A nanobody against ribosomal protein bS20

The target is bS20, a protein of the small ribosomal subunit, from an Opitutae bacterium. The site is a mostly helical surface rich in arginine and lysine, with a histidine and a few small or hydrophobic residues among them. Every structure and outcome here comes from computational prediction, not measurement.

Target sequence: MANSKSALKNARKTRARTLRNRHVKSRLKTLERQFQTCLEGKDEEAARKASAIFISALDRAAKSSIIHENKAARKKSACAKKLAAGAKTPSKSSQDKAPEETPEVTEES

Starting nanobody: QVQLVETGGGLVQPGGSLRLSCTASGFTFSDYDMTWYRQAPGKQRELVAVISPDGGDANYTDSVRGRFTISRDNTKNMVYLQMNSLKPEDTAVYYCNVLFYDSWGQGTQVTVSS

Predicted starting complex, target first:
């Protein structure tokens, strides 16, 4: 059992952060899902709005040390790439369209 | 400058209910998670409930789960705490706040006694 005051103090700090951290992490998952849904629905304006909300929440979570800065950076980069992929296929489905226009690809590869 | 004004406290018998309200100003309310804390006499302030900006995610400390419900109305810049099945140990001053802010109003007193 934790017998030191240092160990007891750390356990109390952990419990005090559990509700906050759980809430923020759950919200990040919800926002990421909403962004992905907007991308799959091909509504570019909704996807940009959803990504801005998600990115802001990632920054706040990293600033508060709930997630690591590297995790926030990876998620933000993934958002930018997904939005850029949608921009390369304007007014069309975002599914695999850009590279498929190569000349007569017999590559069902 | 963030301003938060809590209302709705009072004296109630055990098993009773109260609804607390908080009016917020000085910031873009719909962008922020909102919280309720409480501070009983001689104790430190504790986080009781938290709600996401769109109201879709809410979380509670174990001692109030199932009895308290946090909600918000972004058109009125208000956050609420519905408190049911109140117990004497719920007696405290209740405060609303923005998550991660450390600026407090006067709060509203809730007293649960026979």

Residues are numbered sequentially along each chain, not by an antibody scheme. At the start, the binder's CDR1 loop reaches target H23 and R60, CDR2 lies along the stretch from L19 to T30, and CDR3 meets R20, V24, S64 and I66. Each trial edits the working design, meaning the best one so far.

Variant S52G with Y101D, assessed against the target, shows a predicted loss in affinity. Binder S52, in CDR2, rests against target R27, while Y101, in CDR3, makes no steady contact. The variant cannot be placed reliably on the target, so there are no new contacts to read, and neither edit can be blamed alone.

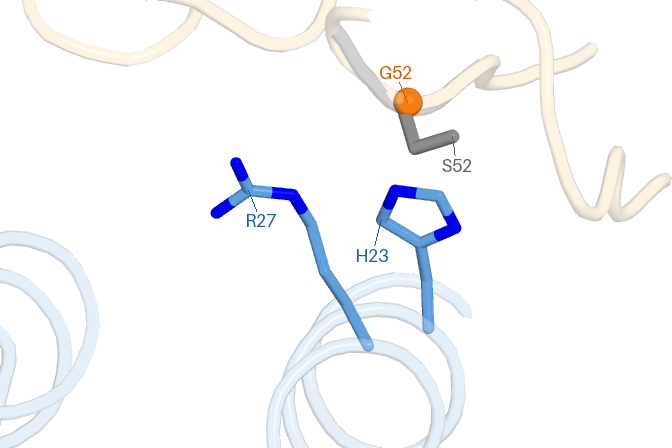
S52G near target H23 and R27, laid onto the earlier pose, with the old side chain gray, the new one orange and target residues blue. The close-ups each come from a single predicted structure, whose polar contacts are dashed; only those that persist from model to model count as bonds in the text.

What is modeled next is D57P with L99E, and the pair appears to impair binding. Binder D57, in CDR2, hydrogen-bonds to target T30, and L99, in CDR3, lies against target R20. The variant finds no convincing pose. Proline restricts the backbone and glutamate replaces a hydrophobic surface with a charge, so either could be responsible.

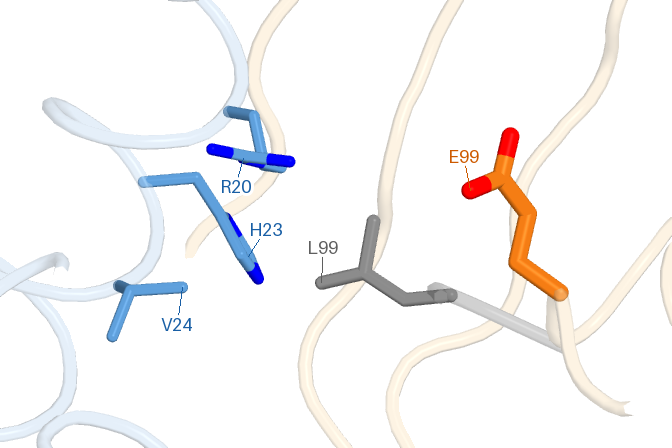
L99E on the earlier pose, beside target R20, H23 and V24.

After D31N and Y32L in CDR1, the binder is predicted to hold on about as tightly as the working design, which stays unchanged. Binder residue 31 keeps its hydrogen bond to target R60, plausibly because a backbone bond can survive a change of side chain. Binder Y32 only grazes R60, so little seems lost when leucine makes no steady contact.

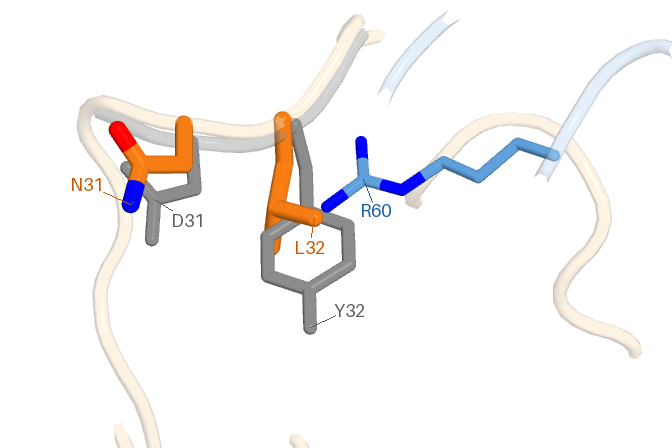
D31N and Y32L with target R60.

Variant D33S with L99F gives a computed loss in affinity. Beforehand, binder D33, in CDR1, hydrogen-bonds to target H23, and binder L99 leans on target R20. Afterward the binder's placement is uncertain. One edit removes a negative charge and the other adds bulk, and this trial cannot separate their effects.

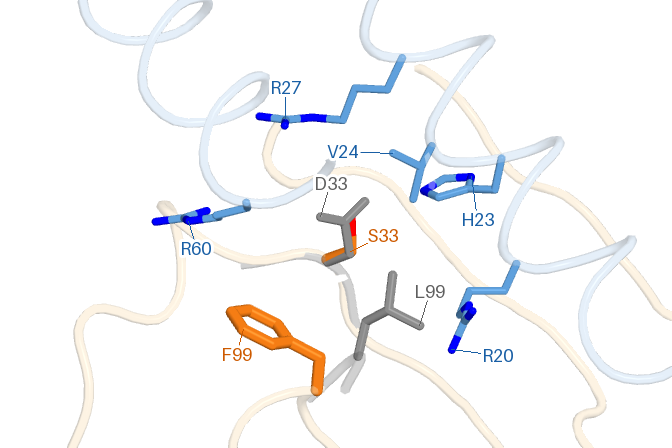
L99F and D33S on the earlier pose, with target R20, H23, V24, R27 and R60.

The edit modeled here is V50D, in CDR2, and it appears to weaken binding. Binder V50 sits against target H23, whereas the aspartate variant has no dependable pose. An acid may look suited to so basic a target, but burying a charge is costly without a well-placed partner, which may be the difficulty here.

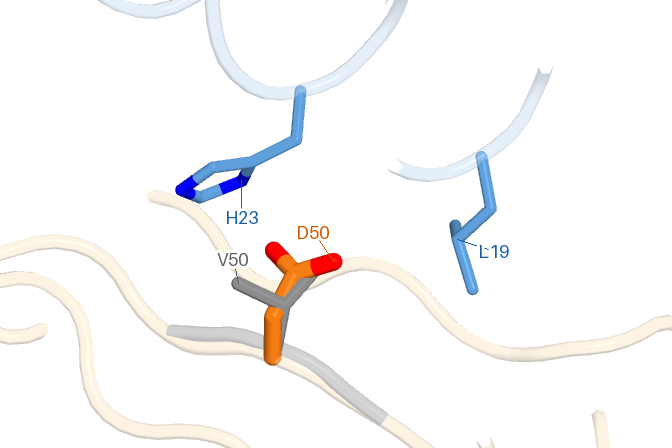
V50D on the earlier pose, near target L19 and H23.

After I51Y and F100S, the binder is expected to hold on more loosely than the working design. Binder I51, in CDR2, only brushes target H23, but F100, in CDR3, nestles among target R20, V24, S64 and I66. No clear pose emerges for the variant. Losing the ring is a tempting explanation, although the larger residue at 51 could also disturb its surroundings.

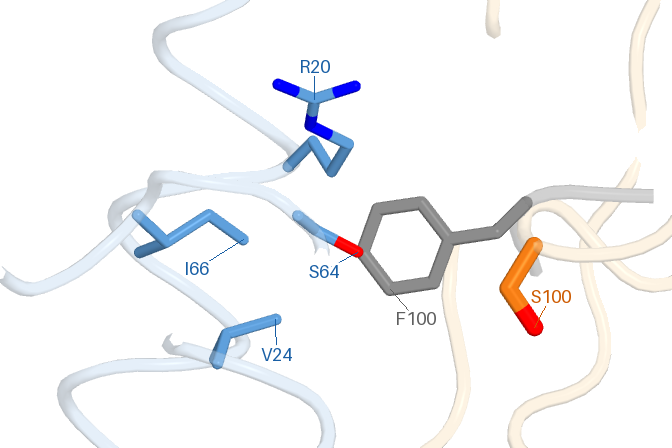
F100S on the earlier pose, among target R20, V24, S64 and I66.

Variant D57S brings a predicted drop in affinity. The binder's aspartate hydrogen-bonds to target T30, and with serine the complex cannot be modeled with confidence. Serine is shorter and uncharged, so it may give up that interaction while offering nothing in exchange.

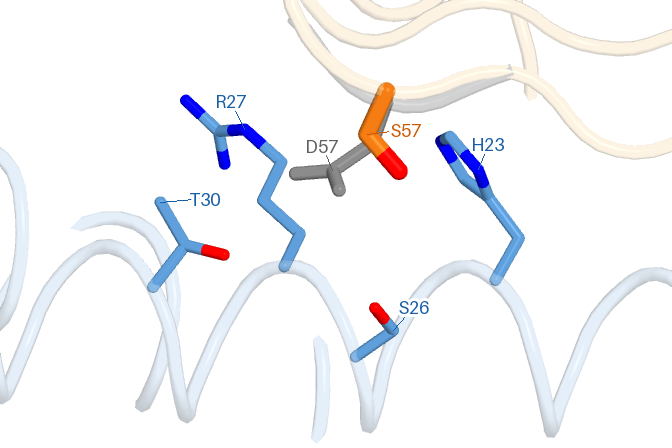
D57S on the earlier pose, with target H23, S26, R27 and T30.

Modeled in this case is N59Q, in CDR2, and it appears to impair binding. Binder N59 lies against target L19 and H23 and hydrogen-bonds to the histidine. Glutamine offers the same amide on a chain one carbon longer, yet yields no reliable pose, which suggests that the reach of the side chain matters.

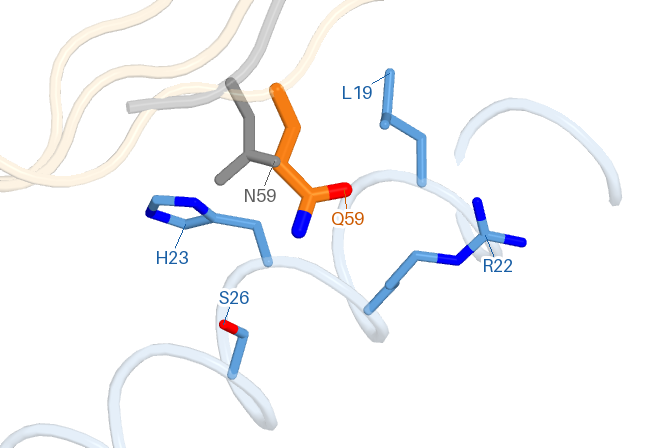
N59Q with target L19, R22, H23 and S26.

After Y32E and V50L, the binder is predicted to hold on far more tightly than the working design. Binder E32 forms a salt bridge with target R60, which the tyrosine hardly reached. Binder L50 keeps valine's contact with target H23 and extends to L19 and R20. Both the charge pair and the wider hydrophobic contact plausibly help, though this trial cannot divide the credit. Both edits enter the working design.

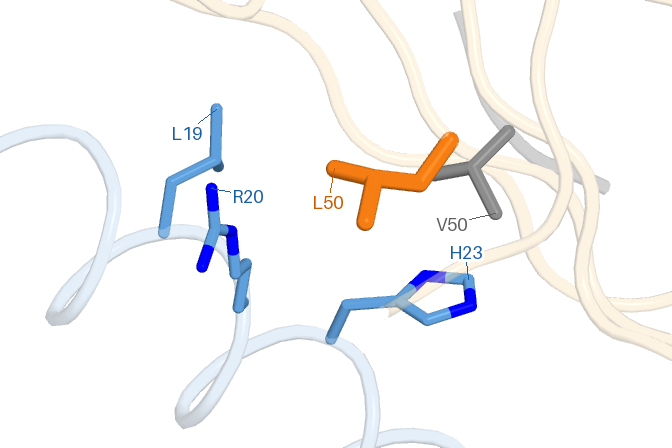
V50L with target L19, R20 and H23.

Variant D57L shows a computed gain in affinity. The binder trades its hydrogen bond to target T30 for leucine packing against H23, S26 and R27. That bond is therefore dispensable, and the likely difference from serine is that leucine has enough nonpolar surface to replace it. Even arginine offers such a partner, through the hydrocarbon stem beneath its charged tip. D57L is carried forward.

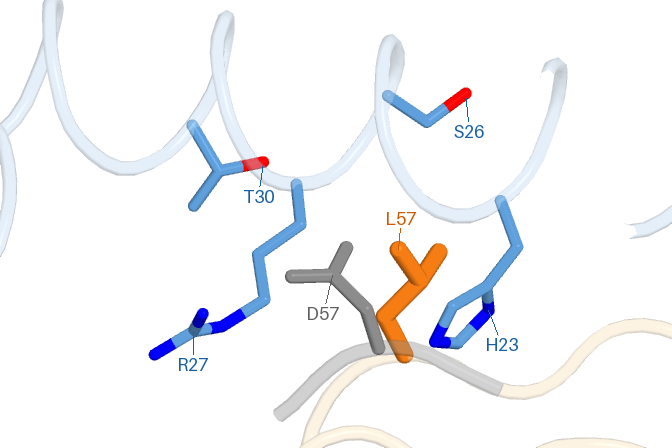
D57L with target H23, S26, R27 and T30.

What is modeled now is D31P, and it appears to weaken binding. The binder's backbone hydrogen bond to target R60 gives way to a glancing touch. Asparagine preserved that bond earlier, so the cause is probably proline's constraint on the backbone more than the missing charge.

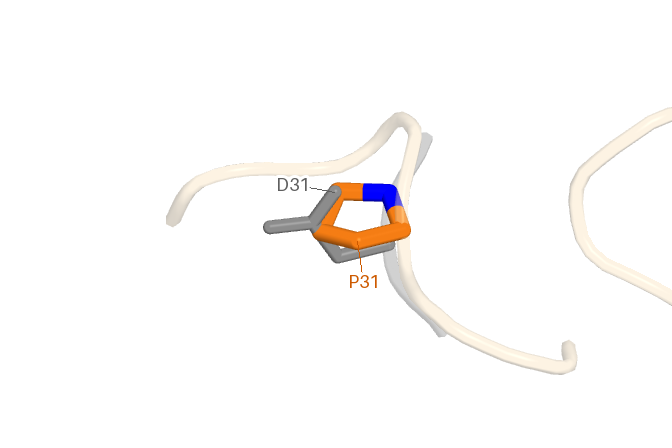
D31P, with no target residue close enough to be drawn.

After F100L, the binder is expected to hold on far more loosely than the working design. Leucine touches the same target residues that phenylalanine now does, R20, S64 and I66, so those contacts alone do not explain the loss. Elsewhere, binder L47 loses its packing against target A16 and binder N59 its packing against H23, while binder K43 leaves the like charge of target R12. The ring may help seat the whole interface.

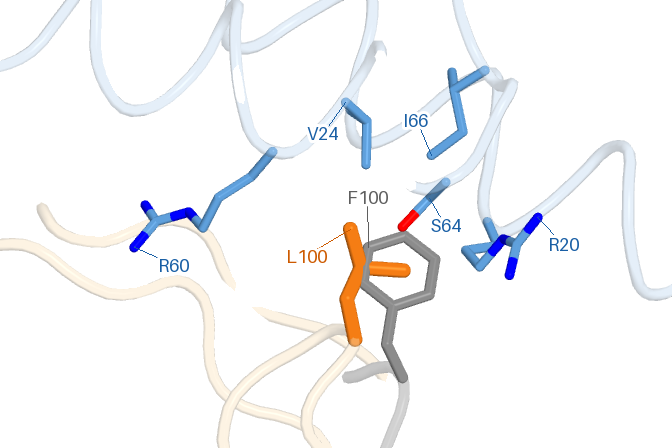
F100L among target R20, V24, R60, S64 and I66.

Variant D33R gives a large predicted loss in affinity. In the working design, binder D33 now makes a salt bridge with target R27 as well as its hydrogen bond to H23. The arginine variant has no trustworthy pose, probably because a long, positive side chain would face the positive R27.

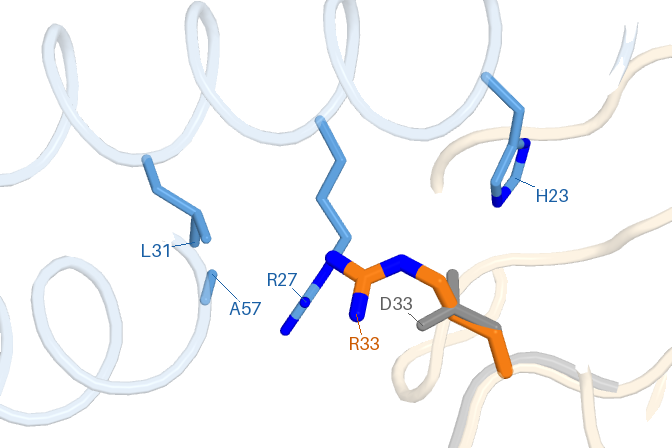
D33R on the earlier pose, with target H23, R27, L31 and A57.

The next edit modeled is S52R, and it appears to impair binding severely. Binder S52 by now only skims target H23 and R27, whereas arginine hydrogen-bonds to S26 and T30 and lies along R27. However, the binder shifts, parting its L57 from target H23 and S26 and its L47 from A16. The new bonds seem to cost more in displaced packing than they return.

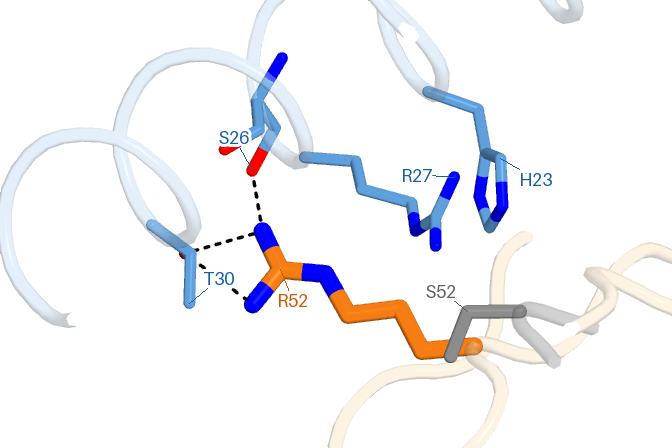
S52R with target H23, S26, R27 and T30.

After F100R, the binder's predicted hold is far looser than the working design's. The phenylalanine fits against target R20, S64 and I66, and the variant cannot be placed with any certainty. Arginine likely fails to reproduce the ring's fit, while also bringing a positive charge toward R20.

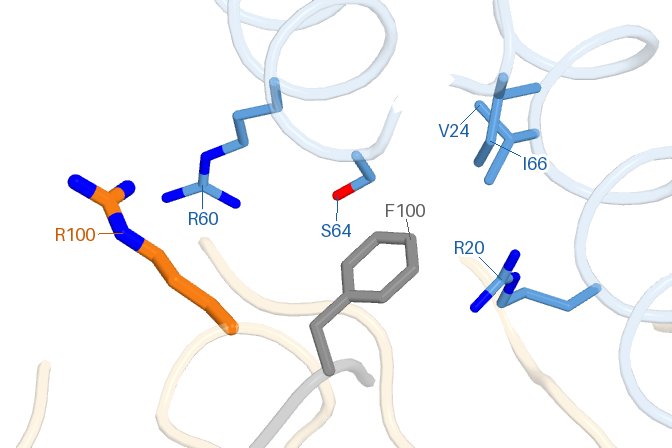
F100R on the earlier pose, among target R20, V24, R60, S64 and I66.

Variant L50V shows a computed loss in affinity. Binder L50 here spans target L19 and H23, while valine reaches only H23. Because binder E32 stays in place, this reversal shows that the leucine contributes in its own right, probably through its longer reach. The separate worth of E32 remains untested.

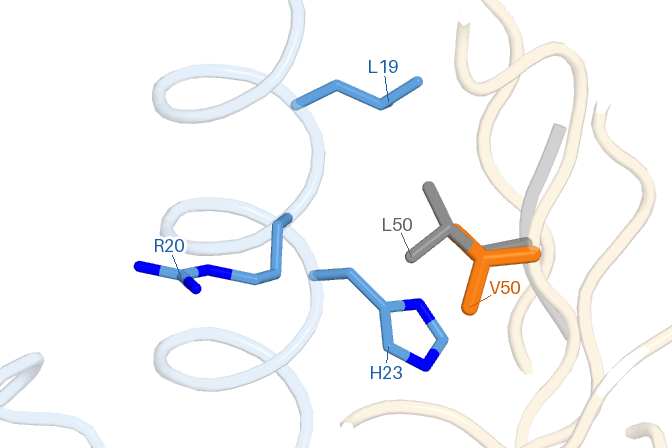
L50V with target L19, R20 and H23.

Modeled here is D33T, and it appears to weaken binding greatly. Binder D33 engages target H23 and R27, and the threonine variant settles into no clear pose. Threonine can hydrogen-bond but cannot form a salt bridge. Together with the arginine result and the paired serine edit, this suggests that the position needs its carboxylate.

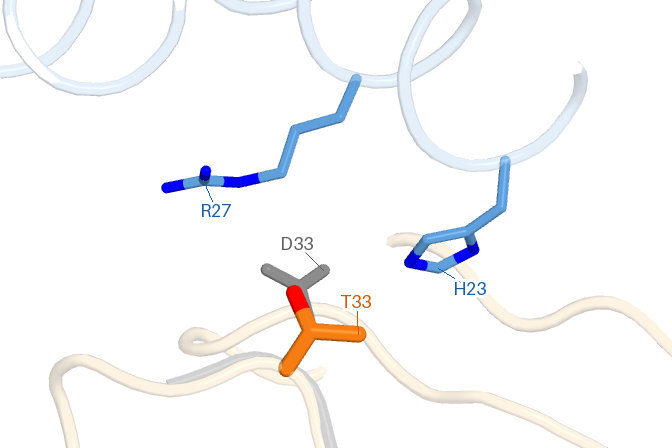
D33T on the earlier pose, with target H23 and R27.

After L99F, this time alone, the binder is predicted to hold on far more loosely than the working design. Binder L99 touches target R20, and phenylalanine adds H23 and V24. These contacts do not explain the loss, though the ring may crowd its neighbors. Touching more of the target need not mean fitting it better.

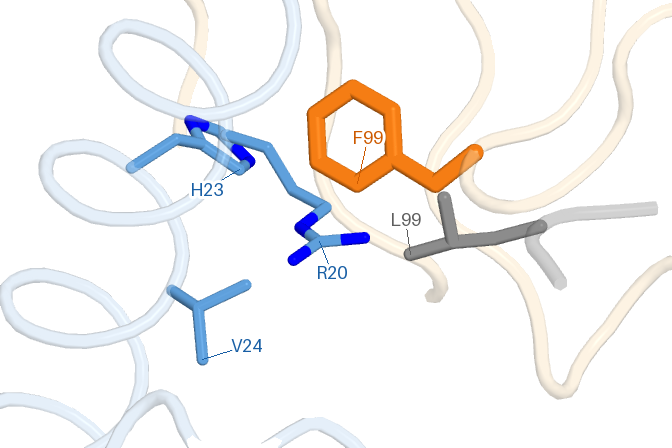
L99F with target R20, H23 and V24.

The best design overall carries Y32E, V50L and D57L. It is predicted to bind far better than the starting nanobody, with moderate confidence in the modeled interface.

Final sequence: QVQLVETGGGLVQPGGSLRLSCTASGFTFSDEDMTWYRQAPGKQRELVALISPDGGLANYTDSVRGRFTISRDNTKNMVYLQMNSLKPEDTAVYYCNVLFYDSWGQGTQVTVSS

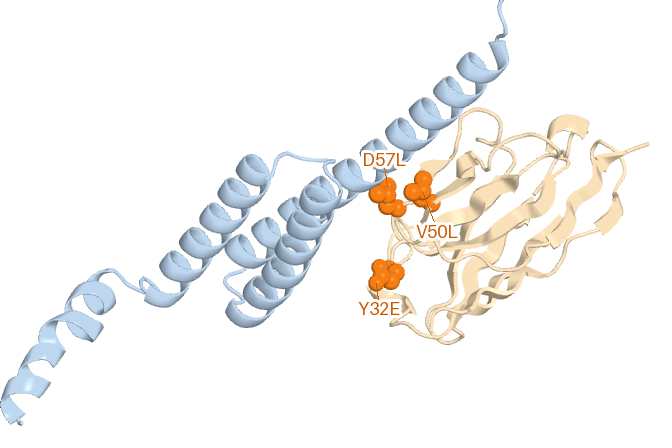
The whole final complex, with the target pale blue, the binder pale orange and the side chains changed by Y32E, V50L and D57L as orange spheres.

The predictions favor acids placed where they can meet particular arginines: binder D33 for target R27 and H23, and, less certainly, binder E32 for target R60. Along the helix from target L19 to R27, they favor leucines at binder positions 50 and 57, with N59 hydrogen-bonding to H23. In CDR3 they favor leucine at 99 against target R20, and phenylalanine at 100 against R20, S64 and I66.

They disfavor proline at binder position 31, loss of the acid at 33, an acid or a shorter side chain at 50, arginine at 52, serine at 57 and a longer amide at 59, as well as adding a ring at 99 or removing the one at 100. For all its positive charge, this target appears to want well-sized hydrophobic side chains across much of the site, with negative charge where a partner is within reach.